Student: How does a small helical binder grip a surface that mixes greasy side chains with charged ones? Covering the former is favorable, but taking water from the latter costs energy. The target is a YCII-related domain-containing protein from Actinomycetes, and the binder is a 65-residue minibinder.

The target sequence, possibly one domain of the protein, is: MQYCLLMHYQEGPEAGLSEEDMAPARAAFARYADDLDAAGVLIGTQVLQSASATTTYTARNGKPEIQDGPFAETRERLGGVFVIDVPDLDAALQWAGRCPAAQWGSVEVRPVAVTYARGTGWYTP

The starting binder is: SANPDVLDFFQKYLKAQQRGLKELDAHHAKHGGESDEAEREYREERAYLLKLIRLLQNNIKAMLQ

Backbone model:
Amino acid sequence: MQYCLLMHYQEGPEAGLSEEDMAPARAAFARYADDLDAAGVLIGTQVLQSASATTTYTARNGKPEIQDGPFAETRERLGGVFVIDVPDLDAALQWAGRCPAAQWGSVEVRPVAVTYARGTGWYTP
Amino acid sequence: SANPDVLDFFQKYLKAQQRGLKELDAHHAKHGGESDEAEREYREERAYLLKLIRLLQNNIKAMLQ
């Protein structure tokens, strides 16, 4: 089964951290990705830019609206995702517990309903 | 033994939050009492920082065991 590990954490600048201060966190995430890949469970990952780079588009009732910034203002911001293929929720939670973000933020674990892959199309994981 | 990168990050994160708390209290000592809303915001931010500092301290302690 595929699971999304959605990482939520306070962003470095908002936490008073410099880019140099963030370097160890980036190294920890890189090692985590290597561990997932070595275990054969990593489907993919995306680490997002700051929430300040977000543009929110809505077209409710046919009226386009564009908002600078994320849909919701929160202390912990969506920072990225790991998509993993593991046997069950217990295995997914073991990997979530090893994620660096689990210790100073949150990891939301959600099973994937369907996915689209270039060349393959839609499939249920 | 702890993952050195995660430990180093947590120590830096803790230090930044402790500095943030000192700055918050110093600002409030100079400018506090302007309104009920300002006092509520101060108390909420302070409570958040204290909780985060405790969480970071506990995680660092666990990593050093």
């Amino acid at each position: 089964m595929q699971y999304c590990l959605l990482m939520h954490y306070q962003e470095g600048p908002e936490a008073g951290l410099s880019e140099e201060d963030m370097a160890p966190a980036r190294a920890a995430f890189a090692r985590y990705a290597d561990d997932l890949d070595a275990a054969g469970v990593l489907i993919g990952t995306q680490v997002l830019q700051s929430a300040s780079a977000t543009t929110t588009y809505t077209a409710r009732n046919g009226k386009p609206e564009i908002q600078d910034g994320p849909f919701a203002e929160t202390r912990e911001r969506l920072g990225g995702v790991f998509v993993i293929d593991v046997p069950d929720l217990d295995a997914a939670l073991q990997w979530a517990g090893r994620c660096p973000a689990a210790q100073w933020g949150s990891v939301e674990v959600r099973p994937v309903a369907v996915t689209y892959a270039r060349g393959t199309g839609w499939y249920t994981p | 033994s702890a993952n050195p990168d995660v430990l180093d990050f947590f120590q830096k994160y803790l230090k930044a939050q402790q500095r943030g708390l000192k700055e918050l209290d110093a600002h409030h000592a100079k400018h506090g009492g302007e309104s009920d809303e300002a006092e509520r915001e101060y108390r909420e931010e302070r409570a958040y920082l204290l909780k985060l500092i405790r969480l970071l301290q506990n995680n660092i302690k666990a990593m050093l065991q």

Tutor: We can compare each candidate with the working design, the best one so far. Every structure here, and every gain, loss or neutral effect, is a computational estimate rather than a measurement.

Student: What does p.Asn59Leu do in the binder's second helix?

Tutor: The starting design has no reliable placement on the target, so Asn59 has no contacts to describe. Predicted binding is essentially unchanged. With leucine the placement stays uncertain, and the mutation is not kept.

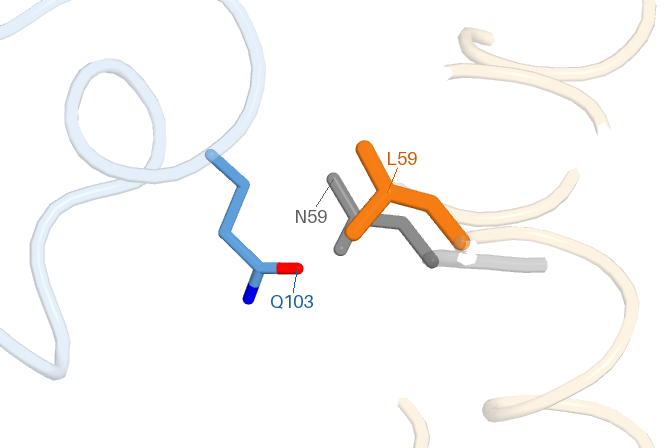
The p.Asn59Leu site is shown near target Gln103, with the old side chain gray, the new one orange and the target blue. Only one of the repeated predictions is pictured each time, with dashes for its possible hydrogen bonds; a bond that most other predictions lack is treated as absent in the text.

Student: And p.His31Tyr, in the first helix?

Tutor: His31 likewise has no assignable partner. The swap is predicted to be neutral. Tyr31 finds no lasting contact with the target, which may explain why, and histidine stays.

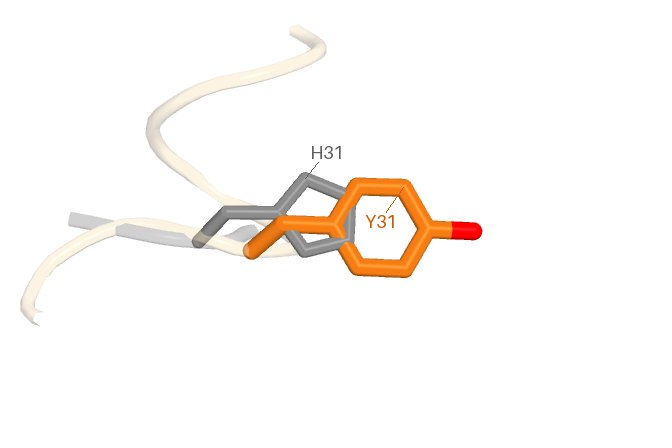
The p.His31Tyr site is shown, with no target residue near enough to draw.

Student: What about p.Asn3Trp, in the binder's opening loop?

Tutor: The contacts of Asn3 are unknown at this stage. This candidate is predicted to bind worse and is dropped. A bulky indole may suit this loop poorly, but there is no dependable pose to explain the loss.

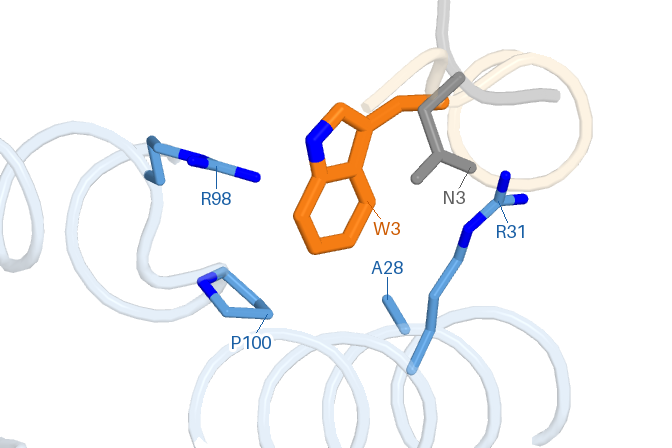
The p.Asn3Trp mutation appears with target Ala28, Arg31, Arg98 and Pro100.

Student: Does p.Leu55Ile matter in the second helix?

Tutor: Leu55 has no defined contacts in the starting design, and predicted binding is about the same after the change. Moving the side chain's branch point leaves the docking unresolved, so leucine remains.

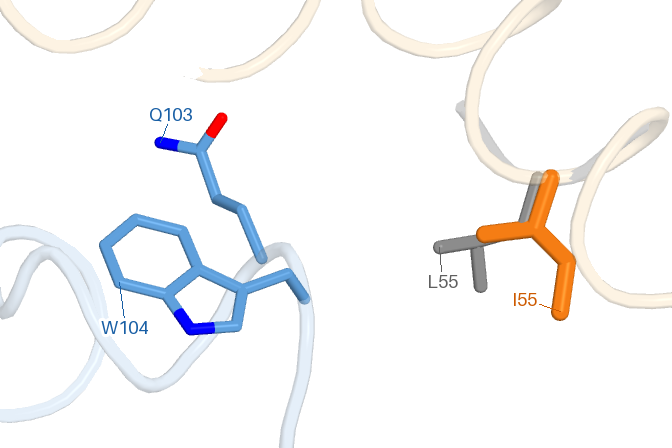
Target Gln103 and Trp104 are drawn beside p.Leu55Ile.

Student: What happens with p.Lys12Arg in the first helix?

Tutor: Lys12 has no partner we can trust. Predicted binding is improved, and this becomes the working design. Arg12 rests against target Asp21 and forms a salt bridge with it. Both side chains are positive, so the advantage probably comes from arginine's broad, flat guanidinium group, which pairs well with a carboxylate.

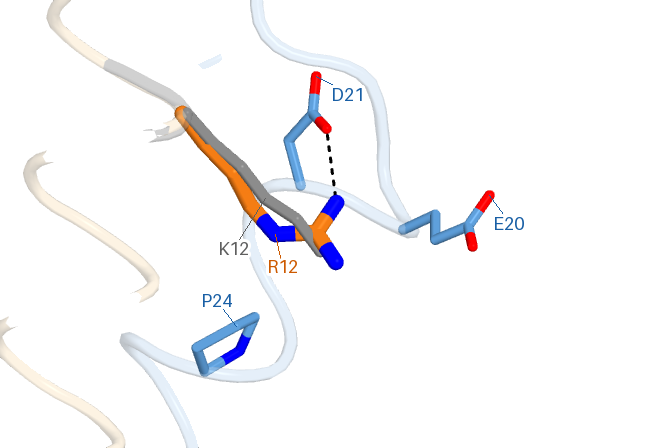
The p.Lys12Arg mutation is shown with target Glu20, Asp21 and Pro24.

Student: Suppose p.Gln17Leu and p.Tyr48Glu come together?

Tutor: Gln17, in the first helix, hydrogen-bonds to the backbone of target Ala15, while Tyr48, in the second, lies against target Arg75. Predicted binding is weaker, and neither mutation is kept. The binder loses its clear placement. Leucine's side chain cannot make that hydrogen bond, and glutamate lacks tyrosine's flat ring, so either or both could be responsible.

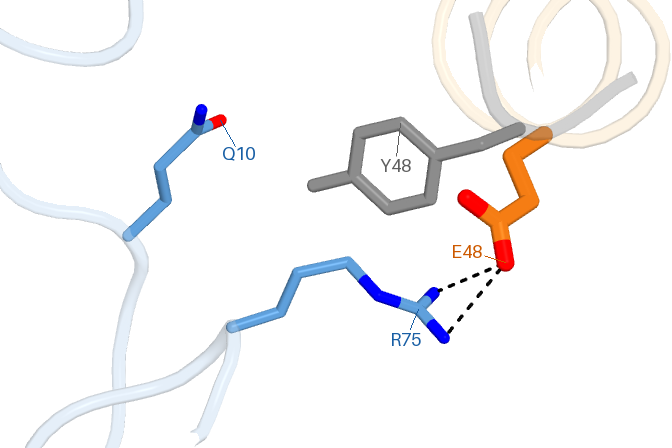
Of this pair, p.Tyr48Glu is shown, with target Gln10 and Arg75.

Student: How about p.Met63Ala, near the end of the second helix?

Tutor: Met63 only grazes target Gln103. Shortening it is predicted to be neutral, and the working design stands. Ala63 makes no persistent contact, although binder Asn59 gains a hydrogen bond to the Gln103 backbone. The methionine seems to contribute little.

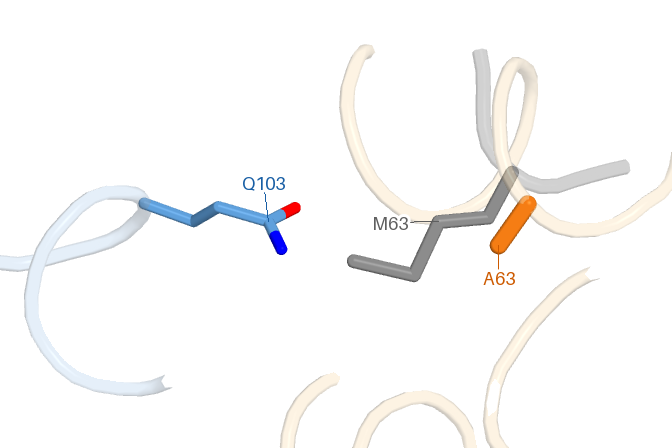
Target Gln103 is drawn near p.Met63Ala.

Student: And p.Asp5Ser, early in the first helix?

Tutor: Asp5 sits against target Pro24, Ala27 and Ala28 and forms a salt bridge with Arg31. Predicted binding is reduced, so aspartate stays. With serine the pose becomes uncertain, plausibly because a short, uncharged side chain cannot replace the ion pair.

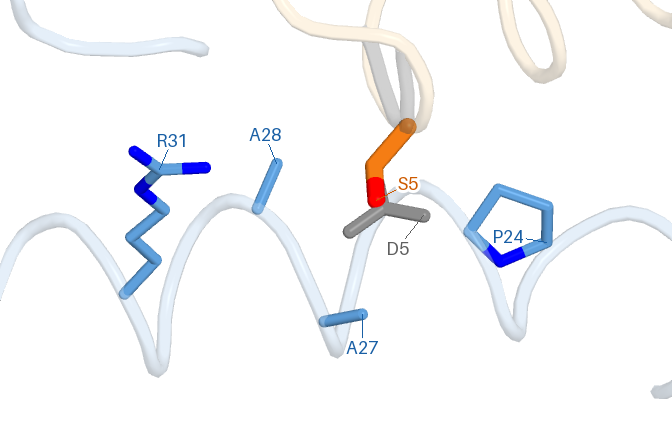
The p.Asp5Ser mutation appears with target Pro24, Ala27, Ala28 and Arg31.

Student: What does p.Phe10Pro do to that helix?

Tutor: Phe10 leans on target Gln103 and Trp104. The mutation is predicted to be deleterious and is discarded. Pro10 holds no steady contact, and its neighbors rearrange: binder Phe9 gains target Asp21 and Pro24, and binder Arg12 reaches Pro24 as Asp5 loses it. Proline offers less packing surface and lacks the backbone NH that a helix uses, so both lost contact and distortion may contribute.

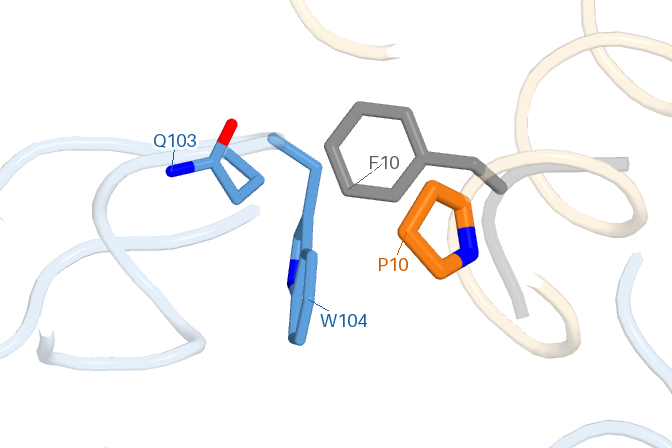
The p.Phe10Pro site is shown with target Gln103 and Trp104.

Student: Next door, what about p.Phe9Ile?

Tutor: Phe9 nestles among target Leu17, Met22, Ala25 and Trp104. Predicted binding is far weaker, and phenylalanine is retained. The isoleucine candidate has no trustworthy pose. Being hydrophobic is apparently not enough here, as a shorter, branched side chain probably cannot span the patch that the ring covers.

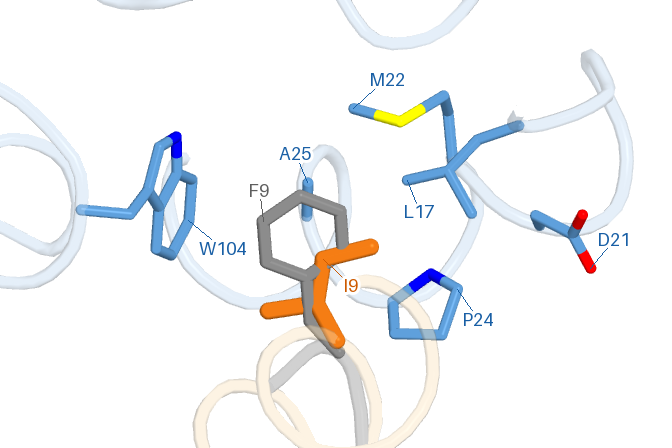
Target Leu17, Asp21, Met22, Pro24, Ala25 and Trp104 are drawn around p.Phe9Ile.

Student: How do p.Tyr13Gln and p.Asn59Phe fare together?

Tutor: Tyr13, in the first helix, hydrogen-bonds to target Gln10 and presses against Ala15, Leu17 and Trp104. Binder Asn59 just brushes target Gln103. This candidate is predicted to bind much worse and is set aside. Its placement is unresolved. Losing the well-connected tyrosine looks the likelier cause, but the pair does not separate the effects.

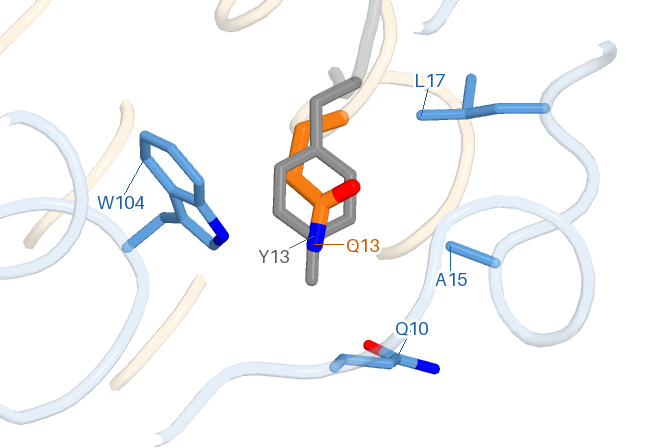
The p.Tyr13Gln mutation is shown with target Gln10, Ala15, Leu17 and Trp104.

Student: And p.Tyr13Lys alone?

Tutor: It replaces the same ring and the same bond to target Gln10. Predicted binding is reduced, again without a reliable pose, so Tyr13 stays. This isolates the position and suggests that a flexible, charged chain is a poor substitute for a ring that covers nonpolar surface while presenting a hydroxyl.

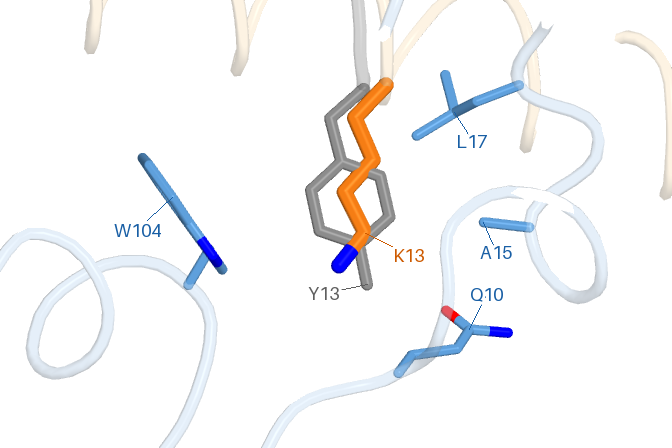
Target Gln10, Ala15, Leu17 and Trp104 are drawn around p.Tyr13Lys.

Student: What comes of p.Asn3Asp with p.Gly20Met?

Tutor: In the working design, loop residue Asn3 hydrogen-bonds to target Arg31, and Gly20, in the first helix, has no regular partner. Predicted binding is stronger, and both mutations are carried forward. Asp3 now forms a salt bridge with Arg31, while Met20 settles against target Ala15. Charge pairing, added packing or methionine's greater helix preference could each help, and neither mutation can take sole credit.

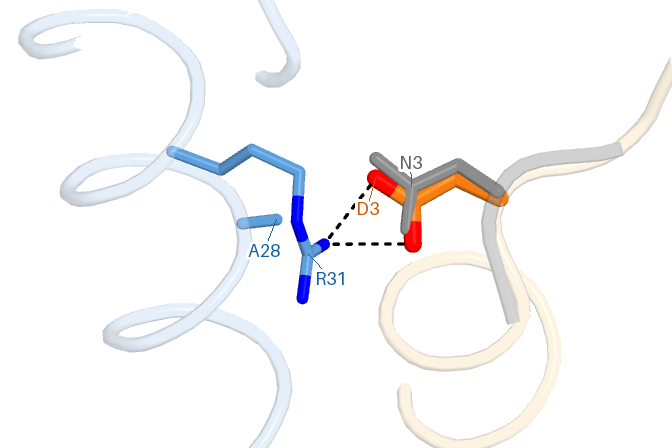
Of this pair, p.Asn3Asp is shown, with target Ala28 and Arg31.

Student: Back in the second helix, what about p.Asn59His?

Tutor: Asn59 makes only glancing contact with target Gln103. Predicted binding is effectively unchanged, and asparagine stays. His59 touches Gln103 just as lightly, and binder Val6 picks up target Trp104 without evident benefit. As with leucine earlier, position 59 seems peripheral.

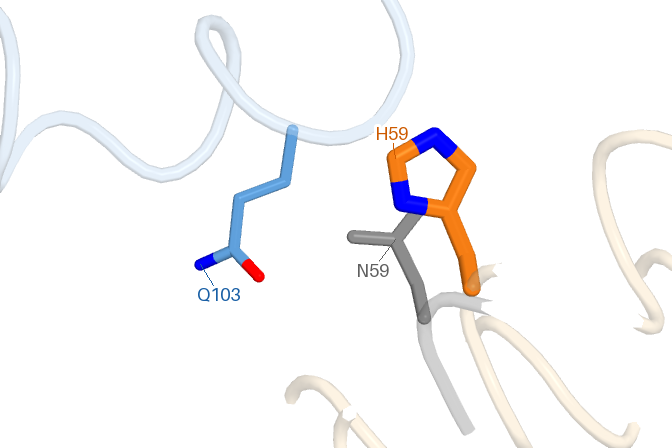
The p.Asn59His mutation appears beside target Gln103.

Student: And p.Leu52Met, in the same helix?

Tutor: Leu52 skims target Gln10. The mutation is predicted to be beneficial and joins the working design. Met52 itself only just reaches target Trp104, which hardly explains the gain. Elsewhere, however, binder Ala16 now meets target Gly16, binder Tyr48 meets Gln10, and binder Leu55 meets Trp104. The flexible, unbranched methionine may let both helices seat more closely.

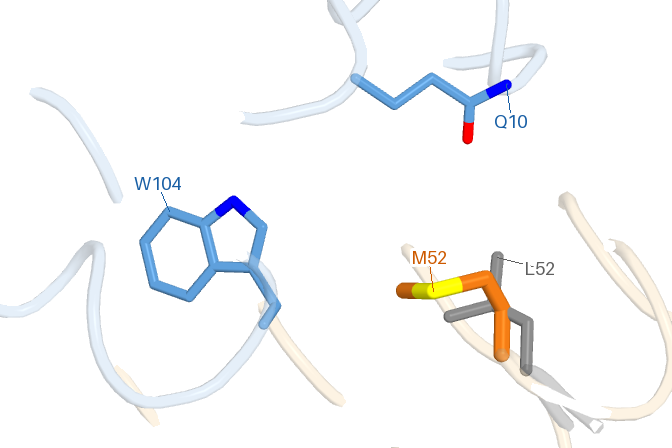
Target Gln10 and Trp104 are drawn with p.Leu52Met.

Student: What is the effect of p.Asp8Glu in the first helix?

Tutor: Asp8 rests on target Pro24. Predicted binding stays about level, so the mutation is not adopted. Glu8 keeps both the contact and the charge, and its extra length apparently adds nothing.

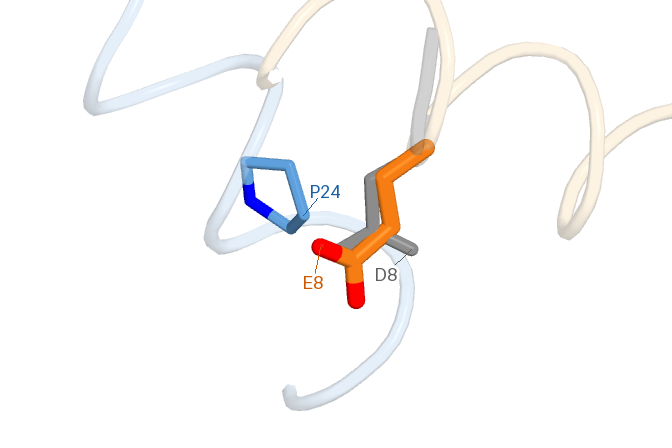
The p.Asp8Glu site is shown with target Pro24.

Student: How about p.Lys51Tyr with p.Leu55Val, both in the second helix?

Tutor: Lys51 has no consistent partner here, and Leu55 lies against target Trp104. The pair is predicted to be neutral and is not kept. Tyr51 also lacks a steady contact, and Val55 merely grazes target Gln103. Meanwhile, binder Asp5 and Met52 pack against target Arg31 and Trp104 respectively, and binder Tyr48 hydrogen-bonds to target Glu76. These gains may offset the lost leucine contact.

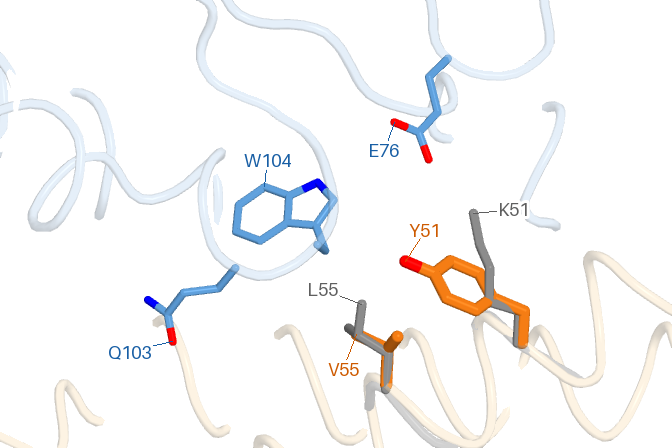
The p.Leu55Val and p.Lys51Tyr mutations appear with target Glu76, Gln103 and Trp104.

Student: What does p.Phe10Leu do in the first helix?

Tutor: Phe10 still contacts target Gln103 and Trp104. This candidate is predicted to bind better and becomes the working design. Leu10 keeps both partners. Binder Val6 gains target Gln103, binder Phe9 gains Asp21, and binder Tyr48 hydrogen-bonds to Glu76, although binder Leu55 leaves Trp104. Unlike proline, leucine favors a helix, and being smaller than phenylalanine it may let its neighbors fit more snugly.

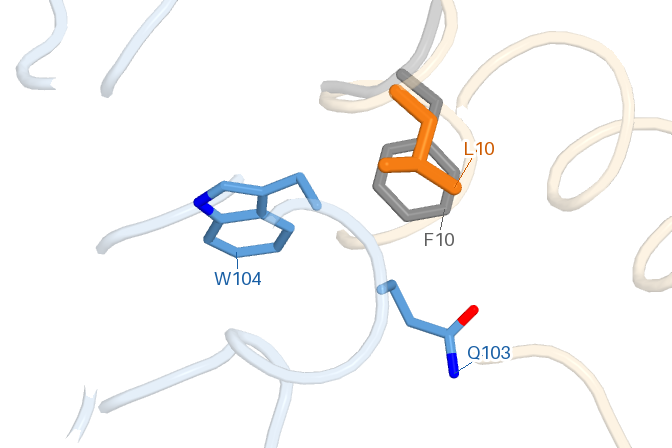
Target Gln103 and Trp104 are drawn beside p.Phe10Leu.

Student: Which design is best overall?

Tutor: That one, carrying p.Asn3Asp, p.Phe10Leu, p.Lys12Arg, p.Gly20Met and p.Leu52Met. Its predicted binding is far stronger than the starting design's, and its interface is modelled with confidence.

Its sequence is: SADPDVLDFLQRYLKAQQRMLKELDAHHAKHGGESDEAEREYREERAYLLKMIRLLQNNIKAMLQ

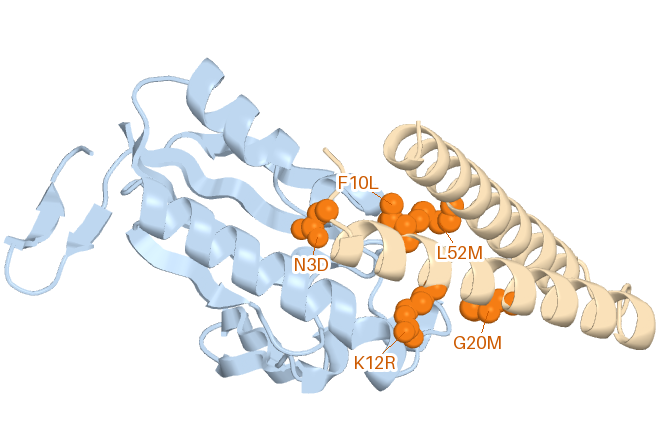
The whole final complex is shown with the target pale blue, the binder pale orange and side chains that differ from the start as orange spheres.

Student: So what does this target want from a binder?

Tutor: The predictions favor a first helix with a hydrophobic center. Aromatic Phe9 and Tyr13 cover the target patch around Leu17 and Trp104, with the tyrosine also bonding to target Gln10, while leucine suits binder position 10. Matching charges flank that center: binder Asp3 and Asp5 face target Arg31, and binder Arg12 faces Asp21. Farther along, binder Gln17 and Arg19 bond to the target backbone at Ala15 and Gly16, with binder Ala16 and Met20 packing alongside.

On the second helix, methionine is favored over leucine at position 52. Binder Glu45 and Lys51 pair with target Arg75 and Glu76, and binder Tyr48 contacts both, though no candidate isolates these contributions. The substitutions tried at binder positions 8, 31, 55, 59 and 63 make little difference on their own. The predictions argue against replacing the rings at positions 9 and 13, removing the charge at 5, or placing proline at 10 or tryptophan at 3, and against combining leucine at 17 with glutamate at 48.